# Side-chain changes in a minibinder against a CdiI immunity protein

The target was a CdiI immunity protein domain-containing protein from Streptosporangiaceae.

Target sequence: MEDYQRMIIGQMVERIDLYGSGEIPLPKLVEDIRGLFEAADPRELSIRDSFEEIWAELDAESELRTEPWAPPGLADDAHLREILRRLRSWIEWYGLAPSDP

Starting binder: MLEERFEIVKERFKKKFLKFAERIAAESEDEALKAELLGRGEEKVEDIERAPPPESLEDLKEMVMEFKKSYMRFRREIRRLAREERRRRARQ

A model of the two together, with the target as the first chain:
């Protein structure tokens, strides 16, 4: 894995930790994770597709709490925690993949 | 109501696609690239306008997730086109 990509993945973990400690709100986490992923810009389609699925779920949970389209009662804190666990696992796996230099 | 929520979602994503295309187009001095980027944004707007209405709130949530994935892919494609044009220009 390139040094640049390793730095970006470390920043992703940091952003999740900042959210977990209450230092940033969920919409900020979602925006920052997207931007960091786009900066990493991995070439493999399966890597991109798996991230995009997790990110879309995260962003949808964020919007269920803030947006006018959101029906009441559909936001699910347990589901959000699961999504964040999946995101952290994905980031760890990507950072440790066999393509690691 | 389901219908009203669906209309809010459609308007939101139409704006997202157009705003991003317009932002990247505004950064370019190449008129052909600008027209290409804006055309792709309008294509997404038309796709959204033609999306079948959801039959449930769960279907609506699934549509939102699909629009979000489509938006991420769109952002990457728009940036790719802009990068390729810069490279073509540098070689000339």

All structures and binding effects described here were computed, and none was measured.

## K68D + R79Y

The K68D + R79Y design was predicted to bind far worse than the starting binder and was dropped. On binder helix 3, K68 had formed salt bridges with target D59 and E63, and R79 with target E38. The new design had no reliable pose. Aspartate facing acidic residues and an uncharged tyrosine could each have hurt, but their effects were not separated.

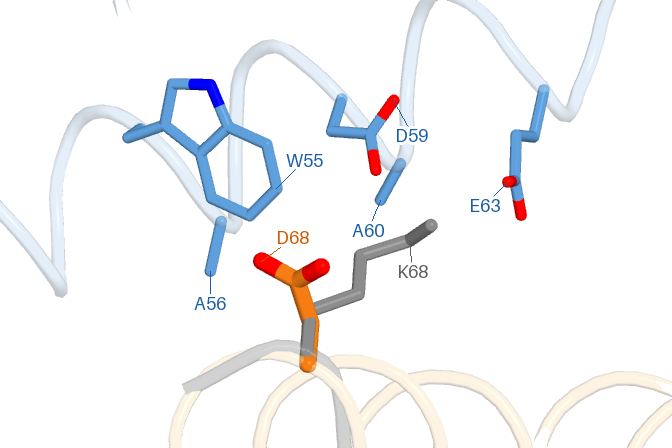
K68D overlaid on the earlier pose near target W55, A56, D59, A60 and E63, with the old side chain gray, the new one orange and target residues blue. Each close-up shows one of several predicted models, with close polar atoms joined by dashes; the text follows the consensus of the predictions, so the two can differ.

## V9Q + R76N

In summary, V9Q + R76N was a predicted improvement and became the running best. On binder helix 1, Q9 rested against target W69, as valine had. On helix 3, R76 had lain beside the like charge of target R48, whereas N76 hydrogen-bonded to target R48, D49 and E52. Trading repulsion for hydrogen bonds was a plausible cause, although neither change was tried alone.

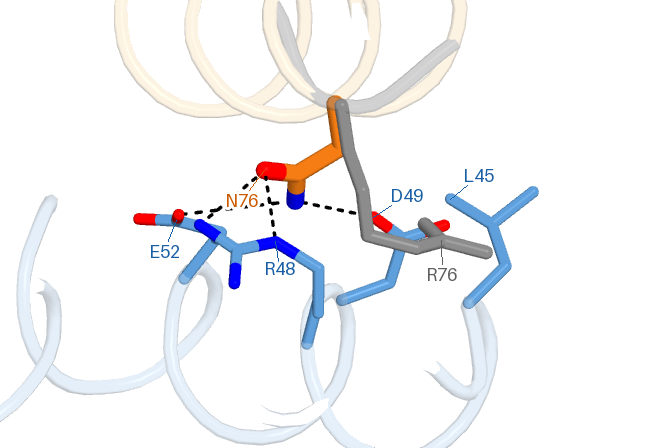
R76N near target L45, R48, D49 and E52, with the old binder overlaid on the new pose.

## N76L + R83K

N76L + R83K left the binder's modelled hold far looser than that of the running best, with no dependable pose. Leucine could not reproduce the side-chain hydrogen bonds of binder N76. Further along helix 3, R83 had paired with target D41 while lying against the positive target R43, and lysine kept that charge. The lost hydrogen bonds were the more obvious suspect, but R83K could not be excluded.

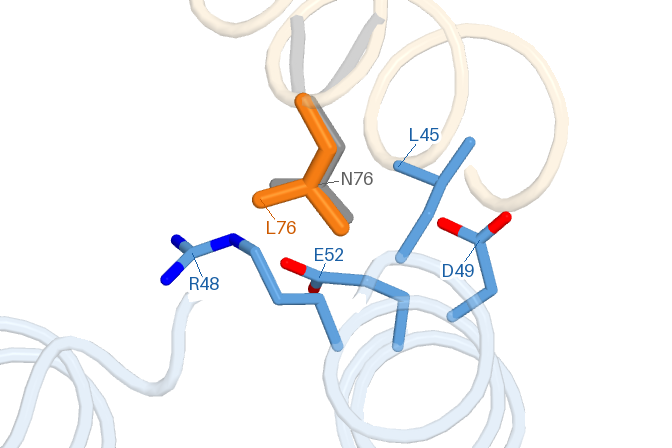
N76L overlaid on the earlier pose near target L45, R48, D49 and E52.

## K69R

The K69R design was expected to show far weaker binding than the running best. On binder helix 3, K69 had lain across target E53, A56 and E57 and formed salt bridges with the glutamates. Arginine retained the charge, yet no convincing pose emerged. Its broader tip may have fitted poorly, though the contacts could not establish this.

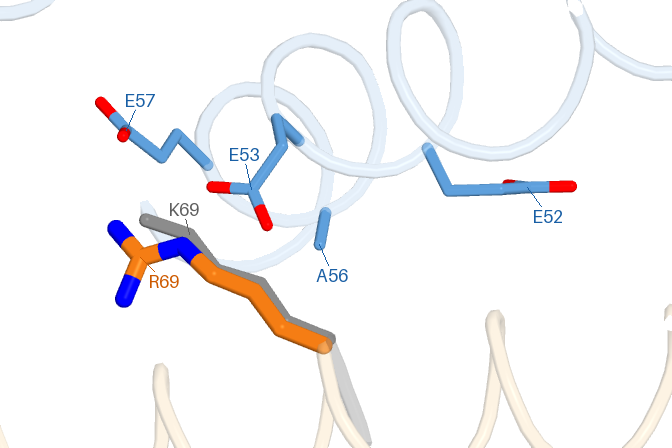
K69R overlaid on the earlier pose near target E52, E53, A56 and E57.

## M72G

The predicted consequence of M72G was strengthened binding, and the change was carried forward. On binder helix 3, M72 had leaned on target E52, which glycine only grazed. Meanwhile, binder K68 gained contact with target A56, and binder R79 regained its salt bridge with target E38. Glycine usually destabilizes helices, but removing bulk here may have let this helix settle better against the target.

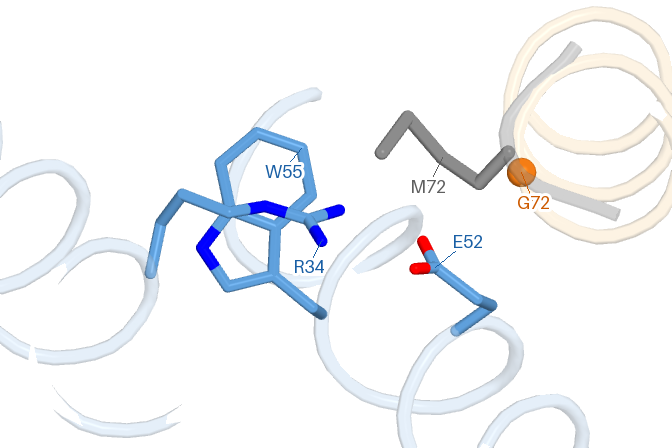
M72G near target R34, E52 and W55.

## K61R

With K61R, the binder was predicted to bind worse, so lysine stayed. Both side chains, on helix 3, formed a salt bridge with target E61 and lay against target L64 and L74. Arginine, however, hydrogen-bonded to target H79 instead of the L74 backbone. Binder L57 also lost contact with target L74, and binder M65 with target H79, suggesting that the larger group disturbed the local fit.

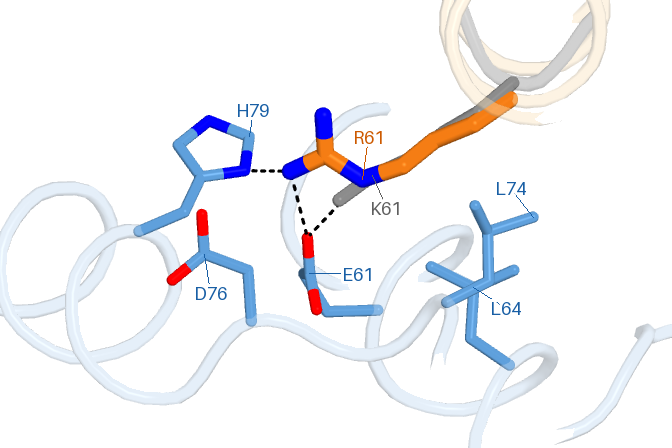
K61R near target E61, L64, L74, D76 and H79.

## R5Y + R73K

Overall, R5Y + R73K was a computed improvement and became the running best. On binder helix 1, Y5 kept the contact with target P71 but gave up arginine's hydrogen bond to the target W69 backbone. On helix 3, K73 preserved the contact with target D49 and the salt bridge with target E53, and also packed against E53. Aromatic rings often sit well on proline, but neither change could be credited individually.

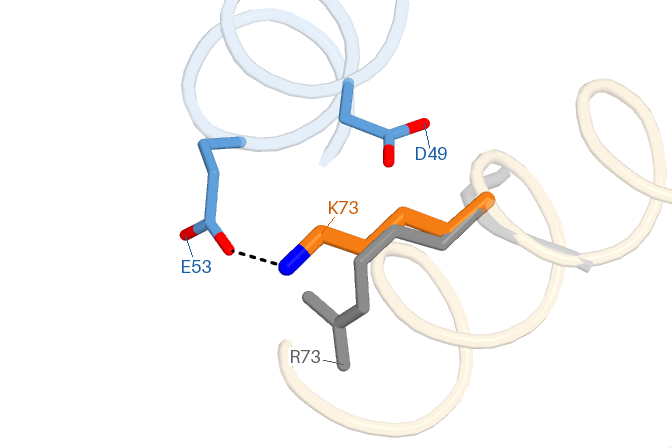
R73K near target D49 and E53.

## Y5F + K73Q

Y5F + K73Q loosened the predicted hold relative to the running best and was discarded. Binder F5 met target P71 as tyrosine had, while binder Q73 touched target D49 but lost E53. Salt bridges from binder K69 to target E53 and from binder R79 to target E38 also disappeared. The missing charge at position 73 seemed the likelier cause, although a role for Y5F remained possible.

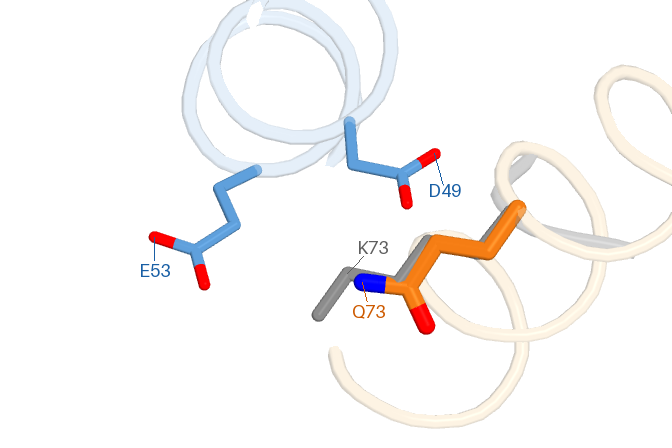
K73Q near target D49 and E53.

## I8Y

The I8Y design was expected to bind on par with the running best and was not adopted. On binder helix 1, isoleucine had scarcely reached target W69, whereas tyrosine packed against it. Binder Y5 gained contact with target A70, but binder Q9 lost target W69 and binder K61 no longer packed on target L74. These gains and losses may have cancelled.

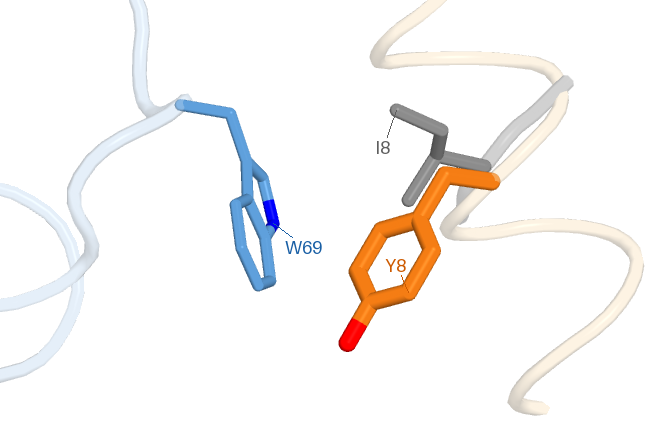
I8Y near target W69.

## K61E

K61E resulted in greatly weakened predicted binding and was rejected. Glutamate at binder position 61 made no lasting target contact, forfeiting lysine's salt bridge with target E61, its packing on target L64 and L74, and its hydrogen bond to the L74 backbone. Binder M65 also left target H79. The reversed charge probably repelled target E61, and glutamate could not donate the hydrogen bond.

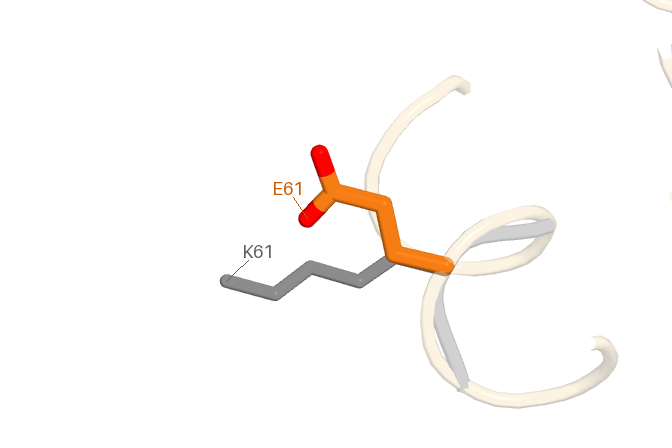
K61E, with the old binder overlaid on the new pose and no target residue close enough to draw.

## L33V

The L33V design was predicted to bind about as well as the running best, and leucine was retained. Position 33 lay on binder helix 2, where neither side chain consistently touched the target. Shortening it therefore had no evident route to affect the interface.

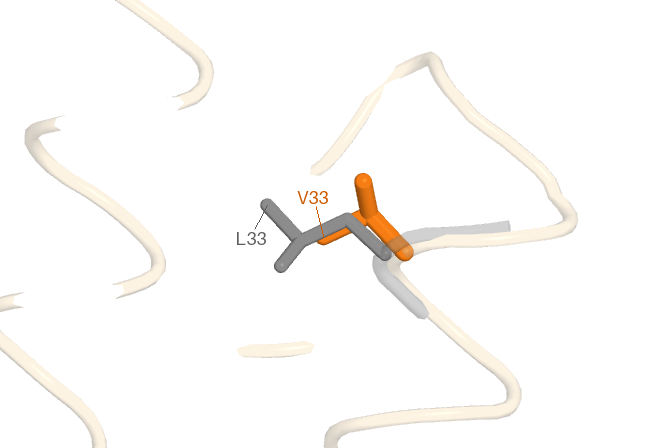
L33V, with no target residue close enough to draw.

## I8Y + I24Y

On balance, I8Y + I24Y was computed to be neutral and was not kept. On binder helix 1, Y8 again packed against target W69 while Q9 lost that contact. Binder position 24, on the same helix, did not engage the target with either side chain. The result matched I8Y alone, suggesting that I24Y contributed little.

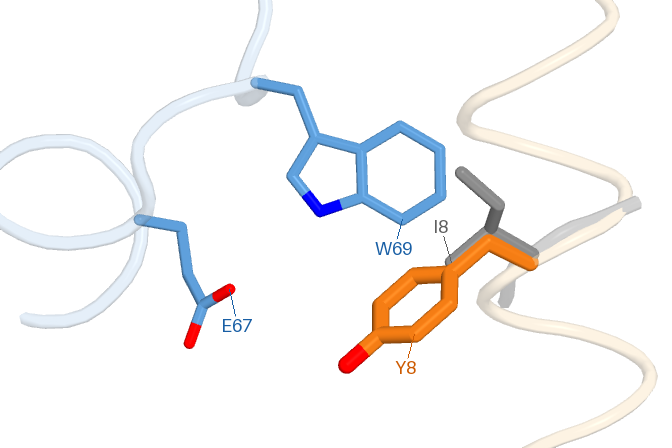
I8Y near target E67 and W69.

## E27Q

E27Q left the modelled hold about as it was, and the running best stood. Neither glutamate nor glutamine at this position on binder helix 1 made a persistent target contact. Removing a negative charge might help against an acidic target, but this one was presumably too remote to matter.

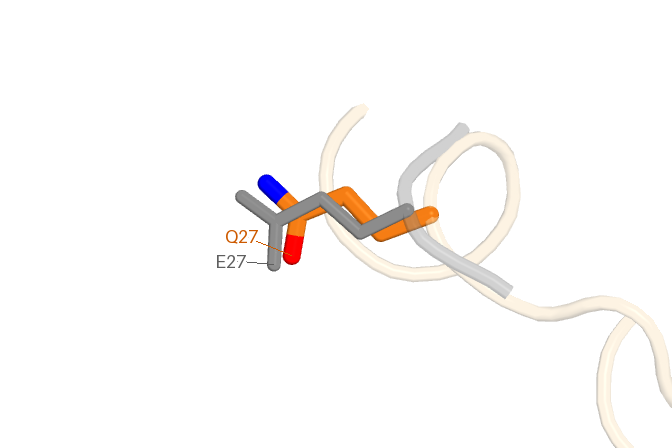
E27Q, with no target residue close enough to draw.

## Q9S

The Q9S design was expected to match the running best in binding, and glutamine stayed. The shorter serine on binder helix 1 no longer reached target W69. Nearby, binder Y5 gained a hydrogen bond to target E63 and contacts with target L64 and A70. These may have compensated, or the original contact may have mattered little.

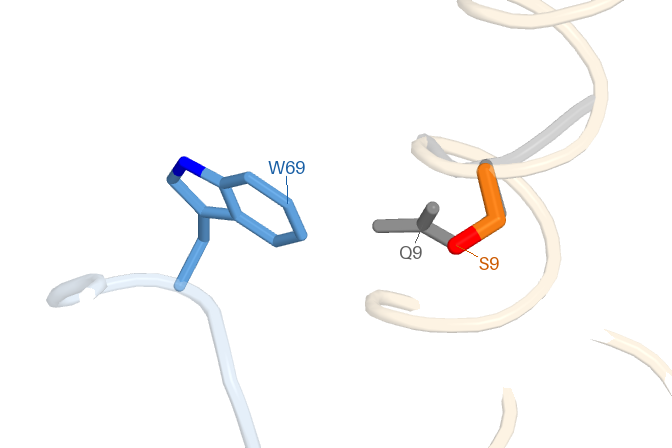
Q9S near target W69.

## Q9I + N76Y

The computed consequence of Q9I + N76Y was weakened binding, and both were discarded. Binder I9 maintained contact with target W69. Binder Y76 lay against target L45 and R48 but lacked asparagine's hydrogen bonds to target R48 and D49. Binder M65 also lost target A60 and H79, and binder K69 its salt bridge with target E53. A bulky ring in a polar site may have shifted helix 3, although N76Y was not tried alone.

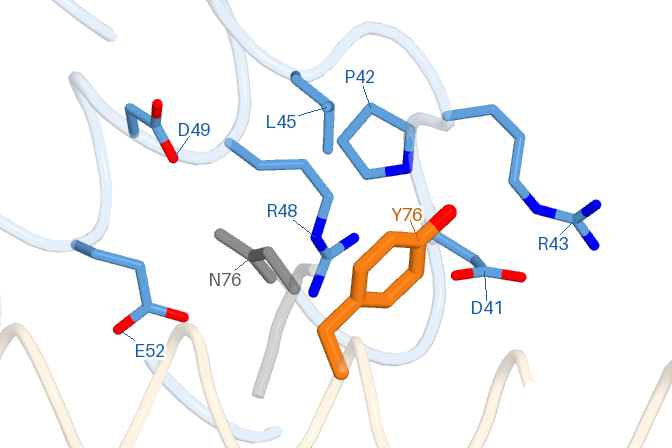
N76Y near target D41, P42, R43, L45, R48, D49 and E52.

## K73L

The K73L design was predicted to bind worse than the running best and was set aside. Leucine on binder helix 3 still touched target D49 but lost the packing and salt bridge with target E53. Binder R79 again lost its pairing with target E38. Resembling the losses after Y5F + K73Q, this single change supported a preference for positive charge at position 73.

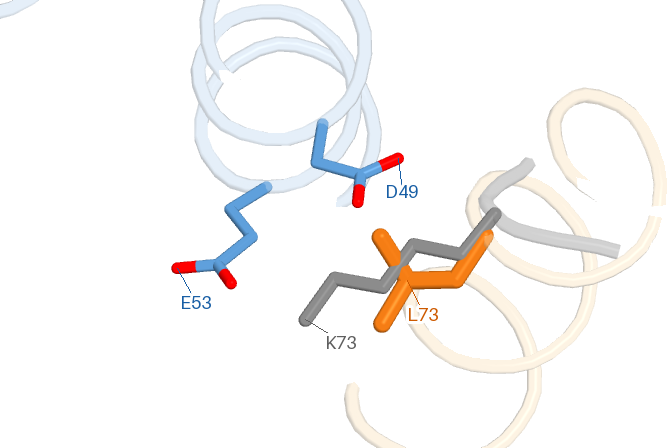
K73L near target D49 and E53.

## The best design and what the target favors

The best design carried R5Y + V9Q + M72G + R73K + R76N. It had a confidently modelled interface and was predicted to bind far better than the starting binder.

Final binder: MLEEYFEIQKERFKKKFLKFAERIAAESEDEALKAELLGRGEEKVEDIERAPPPESLEDLKEMVMEFKKSYGKFRNEIRRLAREERRRRARQ

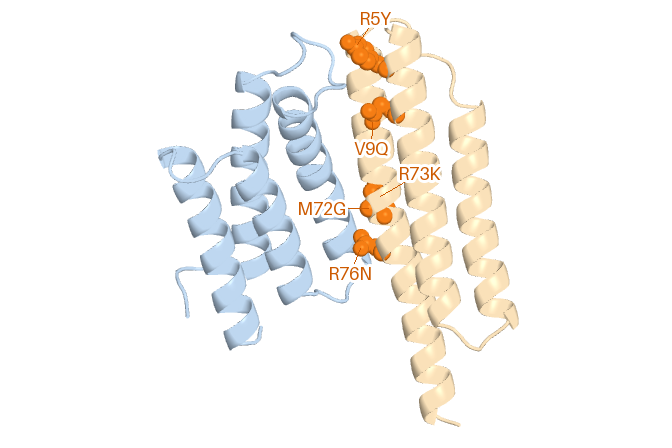
The final complex, with the target pale blue, the binder pale orange and side chains that differ from the start shown as orange spheres.

The predictions favored positive side chains along binder helix 3, facing the target's acidic surface. Binder K61 paired with target E61, K68 with D59 and E63, K69 with E53 and E57, K73 with E53, and R79 with E38. Shape appeared to matter too, since lysine outperformed arginine at 61 and 69. Glycine was preferred to methionine at binder position 72, and the better designs had a small, polar asparagine at 76, beside target R48 and D49.

Binder Y5 and L57 covered target P71, M65 lay against target A60 and H79, and R12 reached target E63 and W69. Binder positions 8 and 9 tolerated the single changes tried, and changes at 24, 27 and 33 made little difference.

The predictions argued against acidic or larger residues at binder position 61, arginine at 69 and loss of charge at 73. On the weaker evidence of paired changes, they also disfavored aspartate at 68, tyrosine at 79 and hydrophobic or aromatic residues at 76.